Tuning a minibinder against a bacterial metal-binding protein

The starting design is a helical minibinder of 66 residues that sits against its target, a bacterial metal-binding protein, mainly through its fourth helix and the loop leading into it.

Target sequence: MNEKHTVFVCTTCASTWQDGKRVGVSGGQILFDRLTQLYEEWQLAPEFSLQAVECMSACNSPCVVTFAAAGKCTYVFGTLPAEDSAAAILECASKYHAKNDGLLPWSERPEPLKKGIVARVPPMSS

Starting binder: SLRRRFLRRAKRLSPRMGRRIKILLSKGGERIFRKYEKGILDESMSDMDMLDMMEDMLRQLEEAAQ

Computed backbone of the complex, before any changes:
Amino acid sequence: MNEKHTVFVCTTCASTWQDGKRVGVSGGQILFDRLTQLYEEWQLAPEFSLQAVECMSACNSPCVVTFAAAGKCTYVFGTLPAEDSAAAILECASKYHAKNDGLLPWSERPEPLKKGIVARVPPMSS
Amino acid sequence: SLRRRFLRRAKRLSPRMGRRIKILLSKGGERIFRKYEKGILDESMSDMDMLDMMEDMLRQLEEAAQ
């Protein structure tokens, strides 16, 4: 049983639709691909699982990334630029990892993650 | 002043948090307030962004006062 930190990336965010079908590469997929590239050289990669999800609940705020870990706050960040946010997301994930309860002081967050927050869920009791 | 303008907006968005932040800042907390000055000055901060920042600021001010 492995308890890892997880970064969830919504891959349907910033999709283009024609005739009820998604066309092209979504902004979320672009972001996930860039995160995957940086993840290969990221020192905390063994501590994290990077997961693509089809999330529809925050589509008003593309792109959407969630940080979650047992015993820590869960953060849902939105409005992340697909092409420019990946490094900042991993930097922020590093800070999240370092906090025992996962609370990310607003002042310590990289700029793309200072605005557009969708949700912050308190940690579950131990 | 920056603090006064912030507190006016803060009390409009959340009277409870705005009043509590004002009280705690009158008793100290300048170092904590400085951490948020960039966000306070950022004209692109929405009301929801400000509420998110205010919750964080209030939590830190309350922890420092314990």
């Amino acid at each position: 049983m492995n308890e890892k930190h997880t970064v969830f990336v919504c891959t349907t965010c910033a999709s283009t639709w024609q005739d009820g079908k998604r066309v092209g590469v979504s902004g979320g997929q672009i972001l996930f691909d860039r995160l995957t590239q940086l993840y290969e050289e990221w020192q905390l990669a063994p501590e994290f699982s990077l997961q693509a999800v089809e999330c529809m609940s925050a589509c008003n705020s593309p792109c959407v990334v969630t940080f979650a870990a047992a015993g820590k706050c869960t953060y849902v960040f939105g409005t992340l630029p697909a092409e420019d946010s990946a490094a900042a997301i991993l930097e922020c994930a590093s800070k999240y990892h370092a906090k025992n309860d996962g609370l990310l002081p607003w002042s310590e967050r990289p700029e793309p993650l200072k605005k557009g927050i969708v949700a912050r869920v308190p940690p579950m009791s131990s | 002043s920056l603090r006064r303008r912030f507190l006016r907006r803060a009390k409009r968005l959340s009277p409870r948090m705005g009043r509590r932040i004002k009280i705690l800042l009158s008793k100290g907390g300048e170092r904590i307030f400085r951490k948020y000055e960039k966000g306070i000055l950022d004209e692109s901060m929405s009301d929801m962004d400000m509420l998110d920042m205010m919750e964080d600021m209030l939590r830190q001010l309350e922890e420092a006062a314990q």

The target site combines the positively charged Arg109, Lys115 and Arg120 with the nonpolar surfaces of Pro105, Trp106 and Ile117. The binder meets the charges with Asp42, Asp52 and Glu55, and rests Tyr36, Met45 and Met53 against the tryptophan. Its Asp49 and Asp56 form hydrogen bonds to the target's backbone.

All structures and binding outcomes here are in silico predictions from a model, with no measurement behind them. Each variant is built on and compared with the best design so far, which I call the template. Any residue numbered above 66 belongs to the target.

1. D56H replaces a helix 4 aspartate that lies against target Pro105 and Trp106 and hydrogen-bonds to the Trp106 backbone. Computed binding goes down sharply, and the starting design remains the template. The variant cannot be placed on the target with confidence. A small carboxylate is a good acceptor for a backbone NH, and the bulkier, mostly neutral histidine probably cannot reproduce that fit.

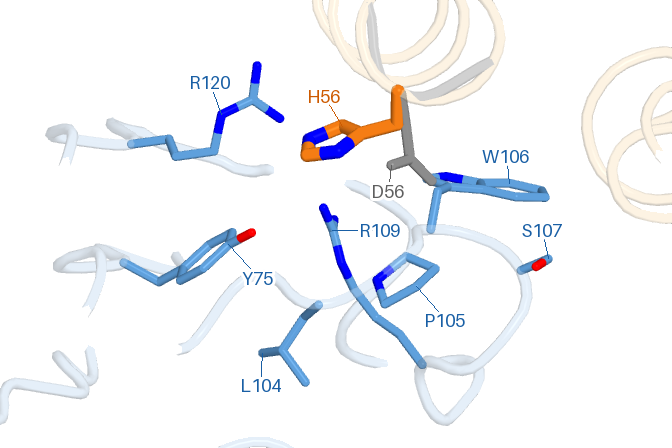
D56H laid onto the earlier design's pose near target Pro105, Trp106 and Ser107, with the old side chain gray, the new one orange and target residues blue. In every panel, a dashed line is a polar contact in that particular model; the discussion ignores those that don't recur across predictions.

2. D52E lengthens a helix 4 acid that forms salt bridges with target Arg109 and Arg120 and touches Ile117. The variant outperforms the starting design in silico and becomes the template. Glu52 keeps the same partners, while binder Asp49 gains a hydrogen bond to the Ile117 backbone and Asp56 loses its bond to the Trp106 backbone. The extra methylene may let the helix settle differently while the charges stay paired.

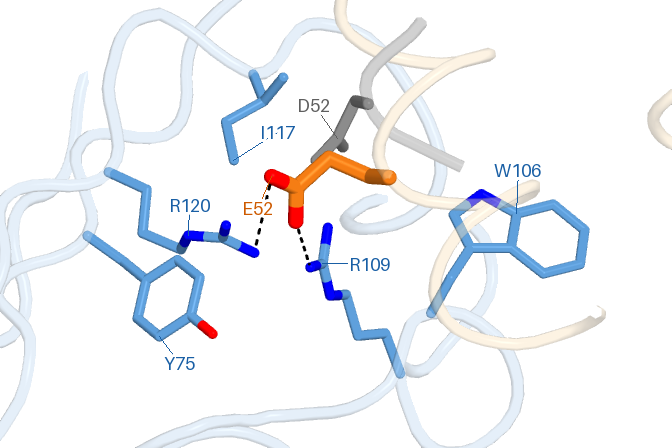
D52E with target Arg109, Ile117 and Arg120.

3. E52Y/D56Q changes the glutamate that pairs with the target arginines, along with Asp56, which in this template contacts Pro105 and Trp106 and hydrogen-bonds to Ser107. The pair is predicted to be severely damaging and is dropped. No reliable bound arrangement emerges. Losing acids that face a positive surface is a plausible cause, though the effects of the substitutions cannot be separated.

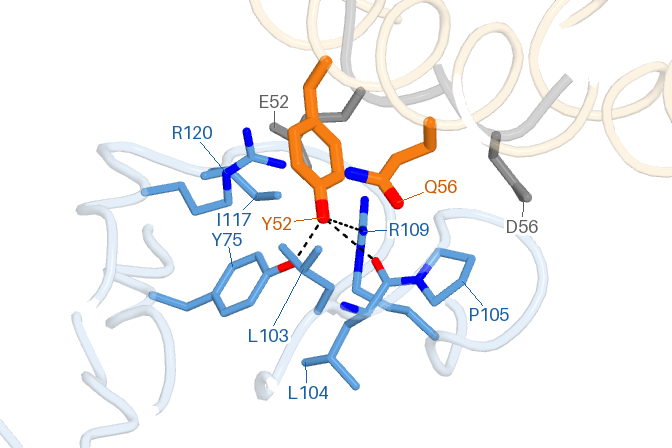
E52Y/D56Q with target Pro105, Arg109, Ile117 and Arg120.

4. R59Y puts an aromatic ring in place of a helix 4 arginine that leans on target Pro105. Computed binding is about the same, and the template keeps Arg59. The tyrosine finds no lasting contact, and binder Gln60 loses a hydrogen bond to target Ser107. These contacts seem to contribute little, since they disappear at no clear cost.

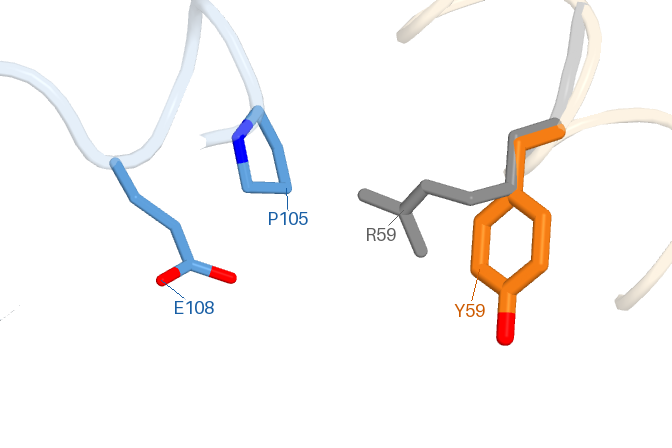
R59Y with target Pro105 and Glu108.

5. E52I/M53Y alters neighbors on helix 4: Glu52, the partner of target Arg109 and Arg120, and Met53, which rests on Trp106. This variant underperforms badly in silico and is set aside. The model finds no convincing way to dock it. Isoleucine cannot form salt bridges, and a rigid tyrosine may fit less easily than methionine, so either could be responsible.

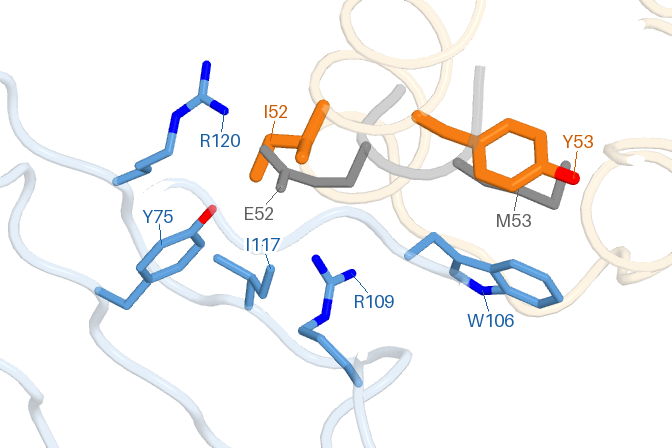
E52I/M53Y with target Trp106, Arg109, Ile117 and Arg120.

6. Y36F/L41A removes the hydroxyl from a helix 3 ring that contacts target Trp106 and Ser107, and trims a leucine with no regular target contact. Computed binding goes up, and both substitutions enter the template. Phe36 touches the same residues, so the hydroxyl appears dispensable. Binder Asp56 regains its hydrogen bond to the Trp106 backbone while losing its packing against that residue. A small change in seating may explain the gain, but neither substitution can be credited alone.

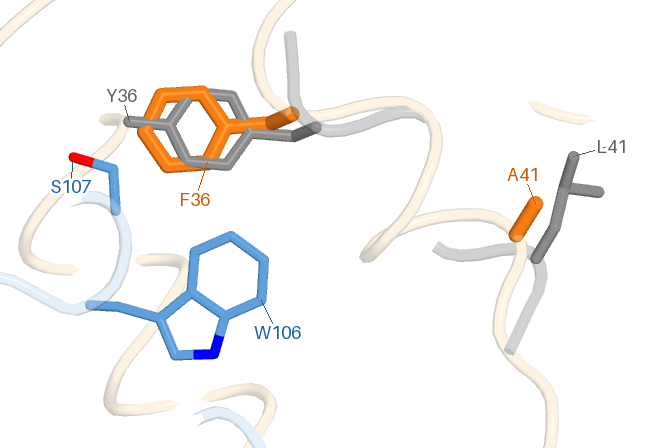
Y36F/L41A with target Trp106 and Ser107.

7. S14N/I23R/K35S/M57I mostly changes binder positions that make no sustained contact with the target; only Lys35 grazes Ser107. The combination is predicted to be advantageous and is carried forward whole as the template. None of the new side chains engages the target steadily, so the contacts do not explain the result. An effect on the binder's own fold is possible.

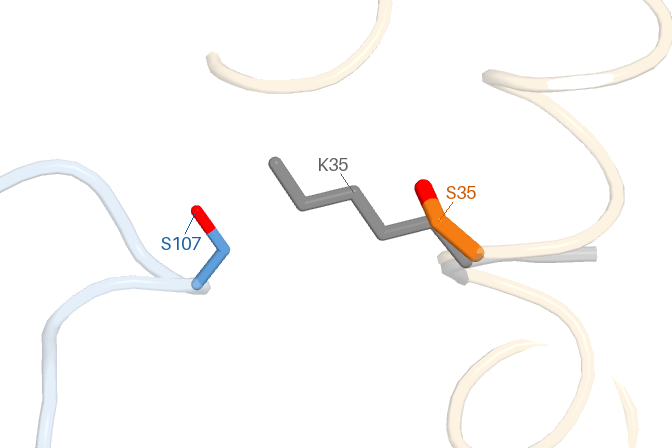
K35S with target Ser107.

8. E52D returns to aspartate where the glutamate lies against target Arg109 and Ile117 and forms salt bridges with Arg109 and Arg120. The reversion underperforms in silico, so Glu52 stays. Asp52 still reaches Arg109 and Ile117 but loses Arg120. Aspartate does pair with Arg120 in the starting design, so the likely lesson is that the longer glutamate spans these arginines more comfortably. The same preference now holds in two backgrounds.

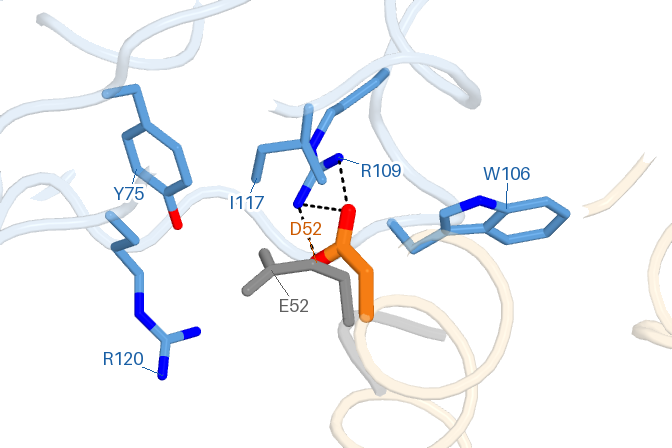
E52D with target Arg109, Ile117 and Arg120.

9. D49Y replaces a helix 4 aspartate that touches target Lys115 and hydrogen-bonds to the backbone of Gly116 and Ile117. Computed binding goes down steeply, and the template is unchanged. The tyrosine lies against Trp106, Lys114 and Lys115, but the backbone bonds are gone. Elsewhere on the binder, Phe36 loses contact with Ser107, Asp42 its packing against Lys115, and Ser44 its hydrogen bond to that lysine. The ring's new contacts apparently cannot make up for a precise polar fit to the target loop.

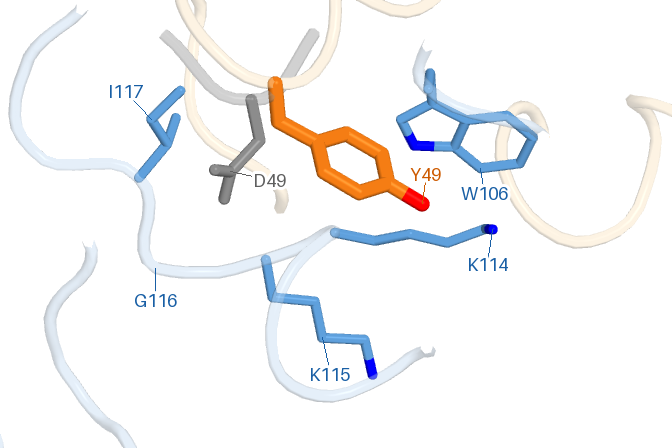
D49Y with target Trp106 and Lys114 through Ile117.

10. E55N/R59H changes Glu55 on helix 4, which forms a salt bridge with target Arg120, and Arg59, which contacts Pro105. Together they are predicted to be highly damaging, and neither is kept. Asn55 only brushes Arg120, and His59 has no stable partner. Because R59Y is tolerated, the lost salt bridge is the likelier cause, although histidine is not tested alone.

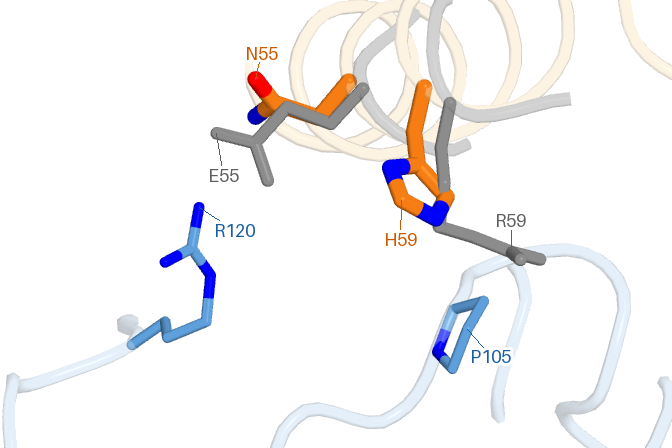
E55N/R59H with target Pro105 and Arg120.

11. D49I/D56T puts beta-branched residues in place of the aspartates that bond to the target backbone, Asp49 at Gly116 and Ile117 and Asp56 at Trp106 and Ser107. In silico the variant underperforms by a wide margin and is discarded. Its position on the target is too uncertain to read contacts from. Isoleucine's side chain cannot hydrogen-bond, threonine is a poor stand-in for a carboxylate, and either loss could unseat the helix.

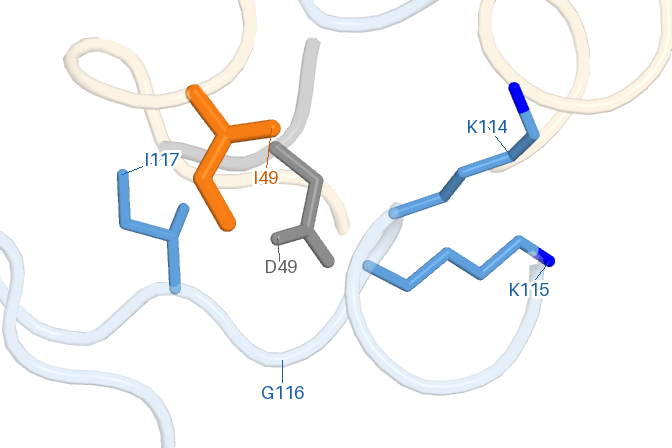
D49I with target Lys114, Lys115, Gly116 and Ile117.

12. E55Q swaps the acid paired with target Arg120 for an amide of nearly the same size. Computed binding goes down, and Glu55 remains in the template. Gln55 still reaches Arg120, but through a hydrogen bond instead of a salt bridge. With length preserved and nothing else substituted, this suggests that the negative charge itself matters.

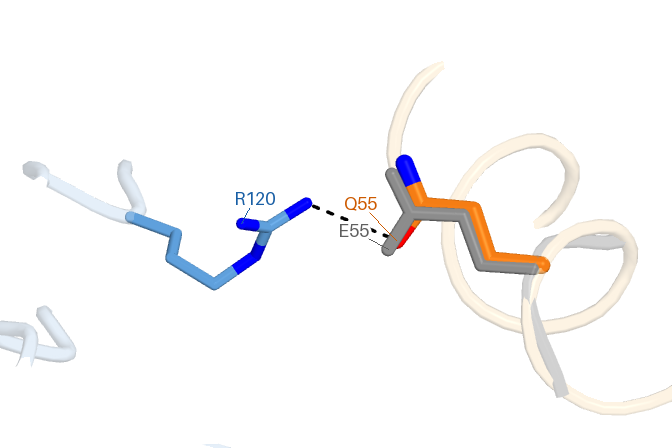
E55Q with target Arg120.

13. D42E/E55A lengthens the loop aspartate that forms a salt bridge with target Lys115 and cuts back the glutamate that pairs with Arg120. The prediction is that this is very damaging, so the template stands. Glu42 preserves the packing and salt bridge with Lys115, whereas Ala55 no longer reaches the target. That points toward position 55, in line with E55Q, without ruling out a cost from D42E.

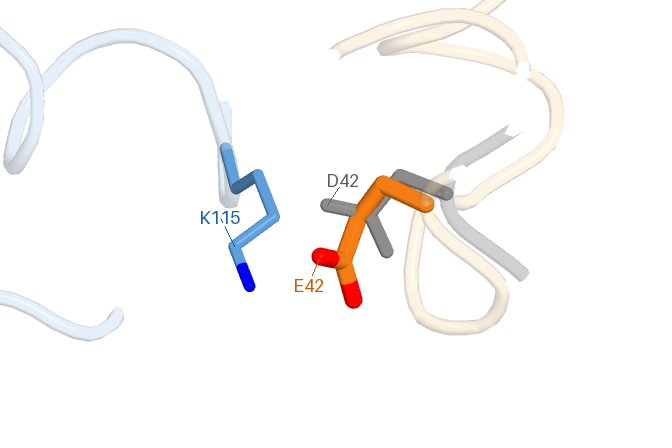
D42E with target Lys115.

14. D42T/E55N replaces the same acids, the partners of target Lys115 and Arg120, with neutral polar residues. Computed binding goes down a long way, and the variant is not adopted. Thr42 and Asn55 make only glancing contact with the lysine and arginine, respectively. Short polar groups seem unable to replace these charge pairs, though the share due to each is unknown.

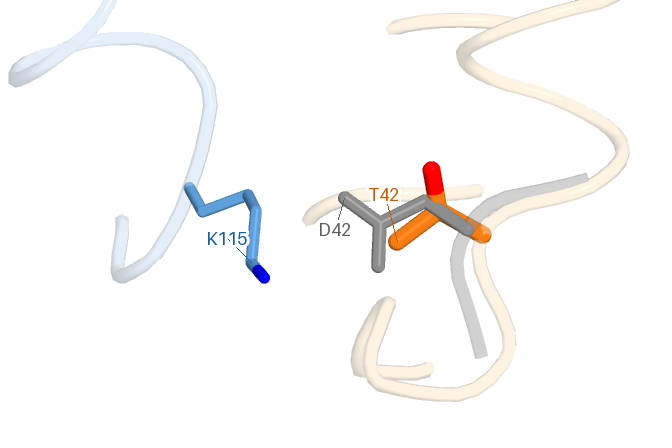
D42T with target Lys115.

15. M53L exchanges the methionine resting on target Trp106 for a branched hydrophobic residue. The substitution is predicted to be tolerated, with no clear gain, so the template retains Met53. Leucine sits against the same tryptophan. A medium-sized nonpolar side chain appears sufficient here, with no special need for sulfur.

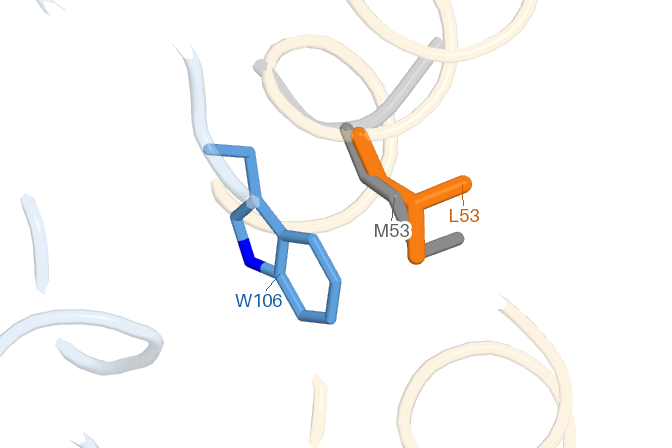
M53L with target Trp106.

16. D42Q/D49Y/E52Q/M53W changes the acids that meet target Lys115, the Gly116 and Ile117 backbone, and the arginines, as well as the methionine on Trp106. The variant greatly underperforms the template in silico and goes no further. No dependable complex is predicted. D49Y is very damaging by itself in the predictions, and the further loss of charge and added bulk may compound the problem.

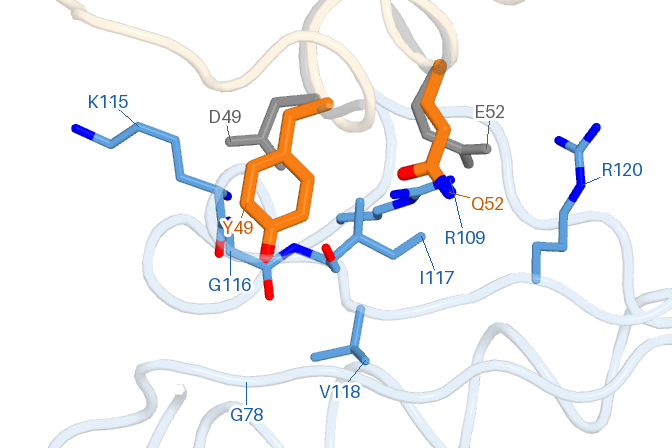
D49Y/E52Q laid onto the earlier design's pose near target Arg109, Lys115, Gly116, Ile117 and Arg120.

17. S44L/M48H replaces a loop serine that hydrogen-bonds to target Lys115 and a helix 4 methionine that contacts Val118. This pair is predicted to be damaging and is left out. Leu44 only skims Lys115, while His48 gives up Val118 for a faint contact with Ile117. Each substitution plausibly mismatches its partner, one putting a hydrocarbon beside a charge and the other a polar ring beside nonpolar side chains.

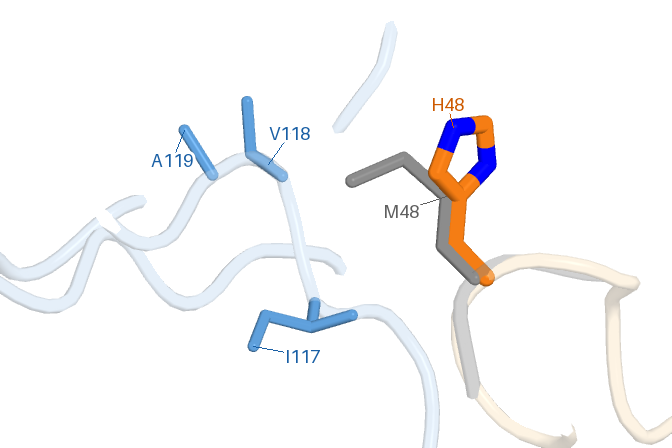
M48H with target Ile117, Val118 and Ala119.

18. D42W/M45K/E55R/R59I alters the acids paired with target Lys115 and Arg120, the loop methionine lying on Trp106 and Lys115, and the arginine touching Pro105. Computed binding goes down heavily, leaving the template as it is. The model cannot settle on a trustworthy placement. Repulsion is a reasonable guess, since Lys45 and Arg55 would face positive target residues, but no single substitution can be blamed.

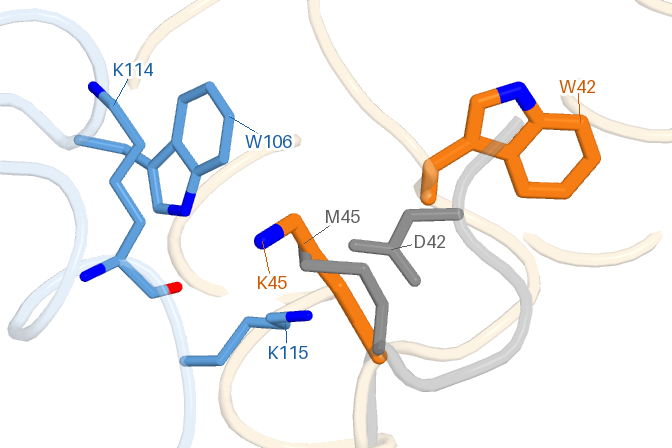
D42W/M45K laid onto the earlier design's pose near target Trp106, Lys114 and Lys115.

The best design overall is variant 7, which carries S14N/I23R/K35S/Y36F/L41A/D52E/M57I relative to the start. It far outperforms the starting design in silico, and its interface is predicted with confidence.

Final binder: SLRRRFLRRAKRLNPRMGRRIKRLLSKGGERIFRSFEKGIADESMSDMDMLEMMEDILRQLEEAAQ

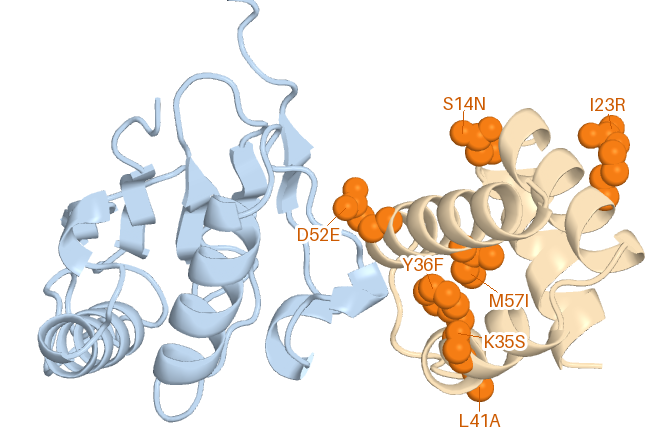
The whole final complex, with the target pale blue, the binder pale orange and the side chains that differ from the start as orange spheres.

For this target, the predictions favor a helix with well-placed acids. Glutamate at binder position 52 spans target Arg109 and Arg120 and is preferred to aspartate, while glutamate at 55 pairs with Arg120 and is preferred to glutamine. Aspartate at 49 suits the backbone of Gly116 and Ile117, and aspartate at 56 suits that of Trp106 and Ser107. In the binder's loop, an acid at 42 and serine at 44 complement Lys115, although the evidence for these comes only from combined substitutions.

Beside the acids, the favored design covers target Trp106 with nonpolar side chains: phenylalanine at 36, methionine at 45 and methionine at 53, where leucine does about as well. Binder Met48 adds contact with Val118, and position 59 looks less demanding, since it tolerates tyrosine. The predictions argue against bulky rings at 49 or 56, against shortening or neutralizing the acids that face the arginines, and, more tentatively, against placing positive charge opposite Lys115 or Arg120.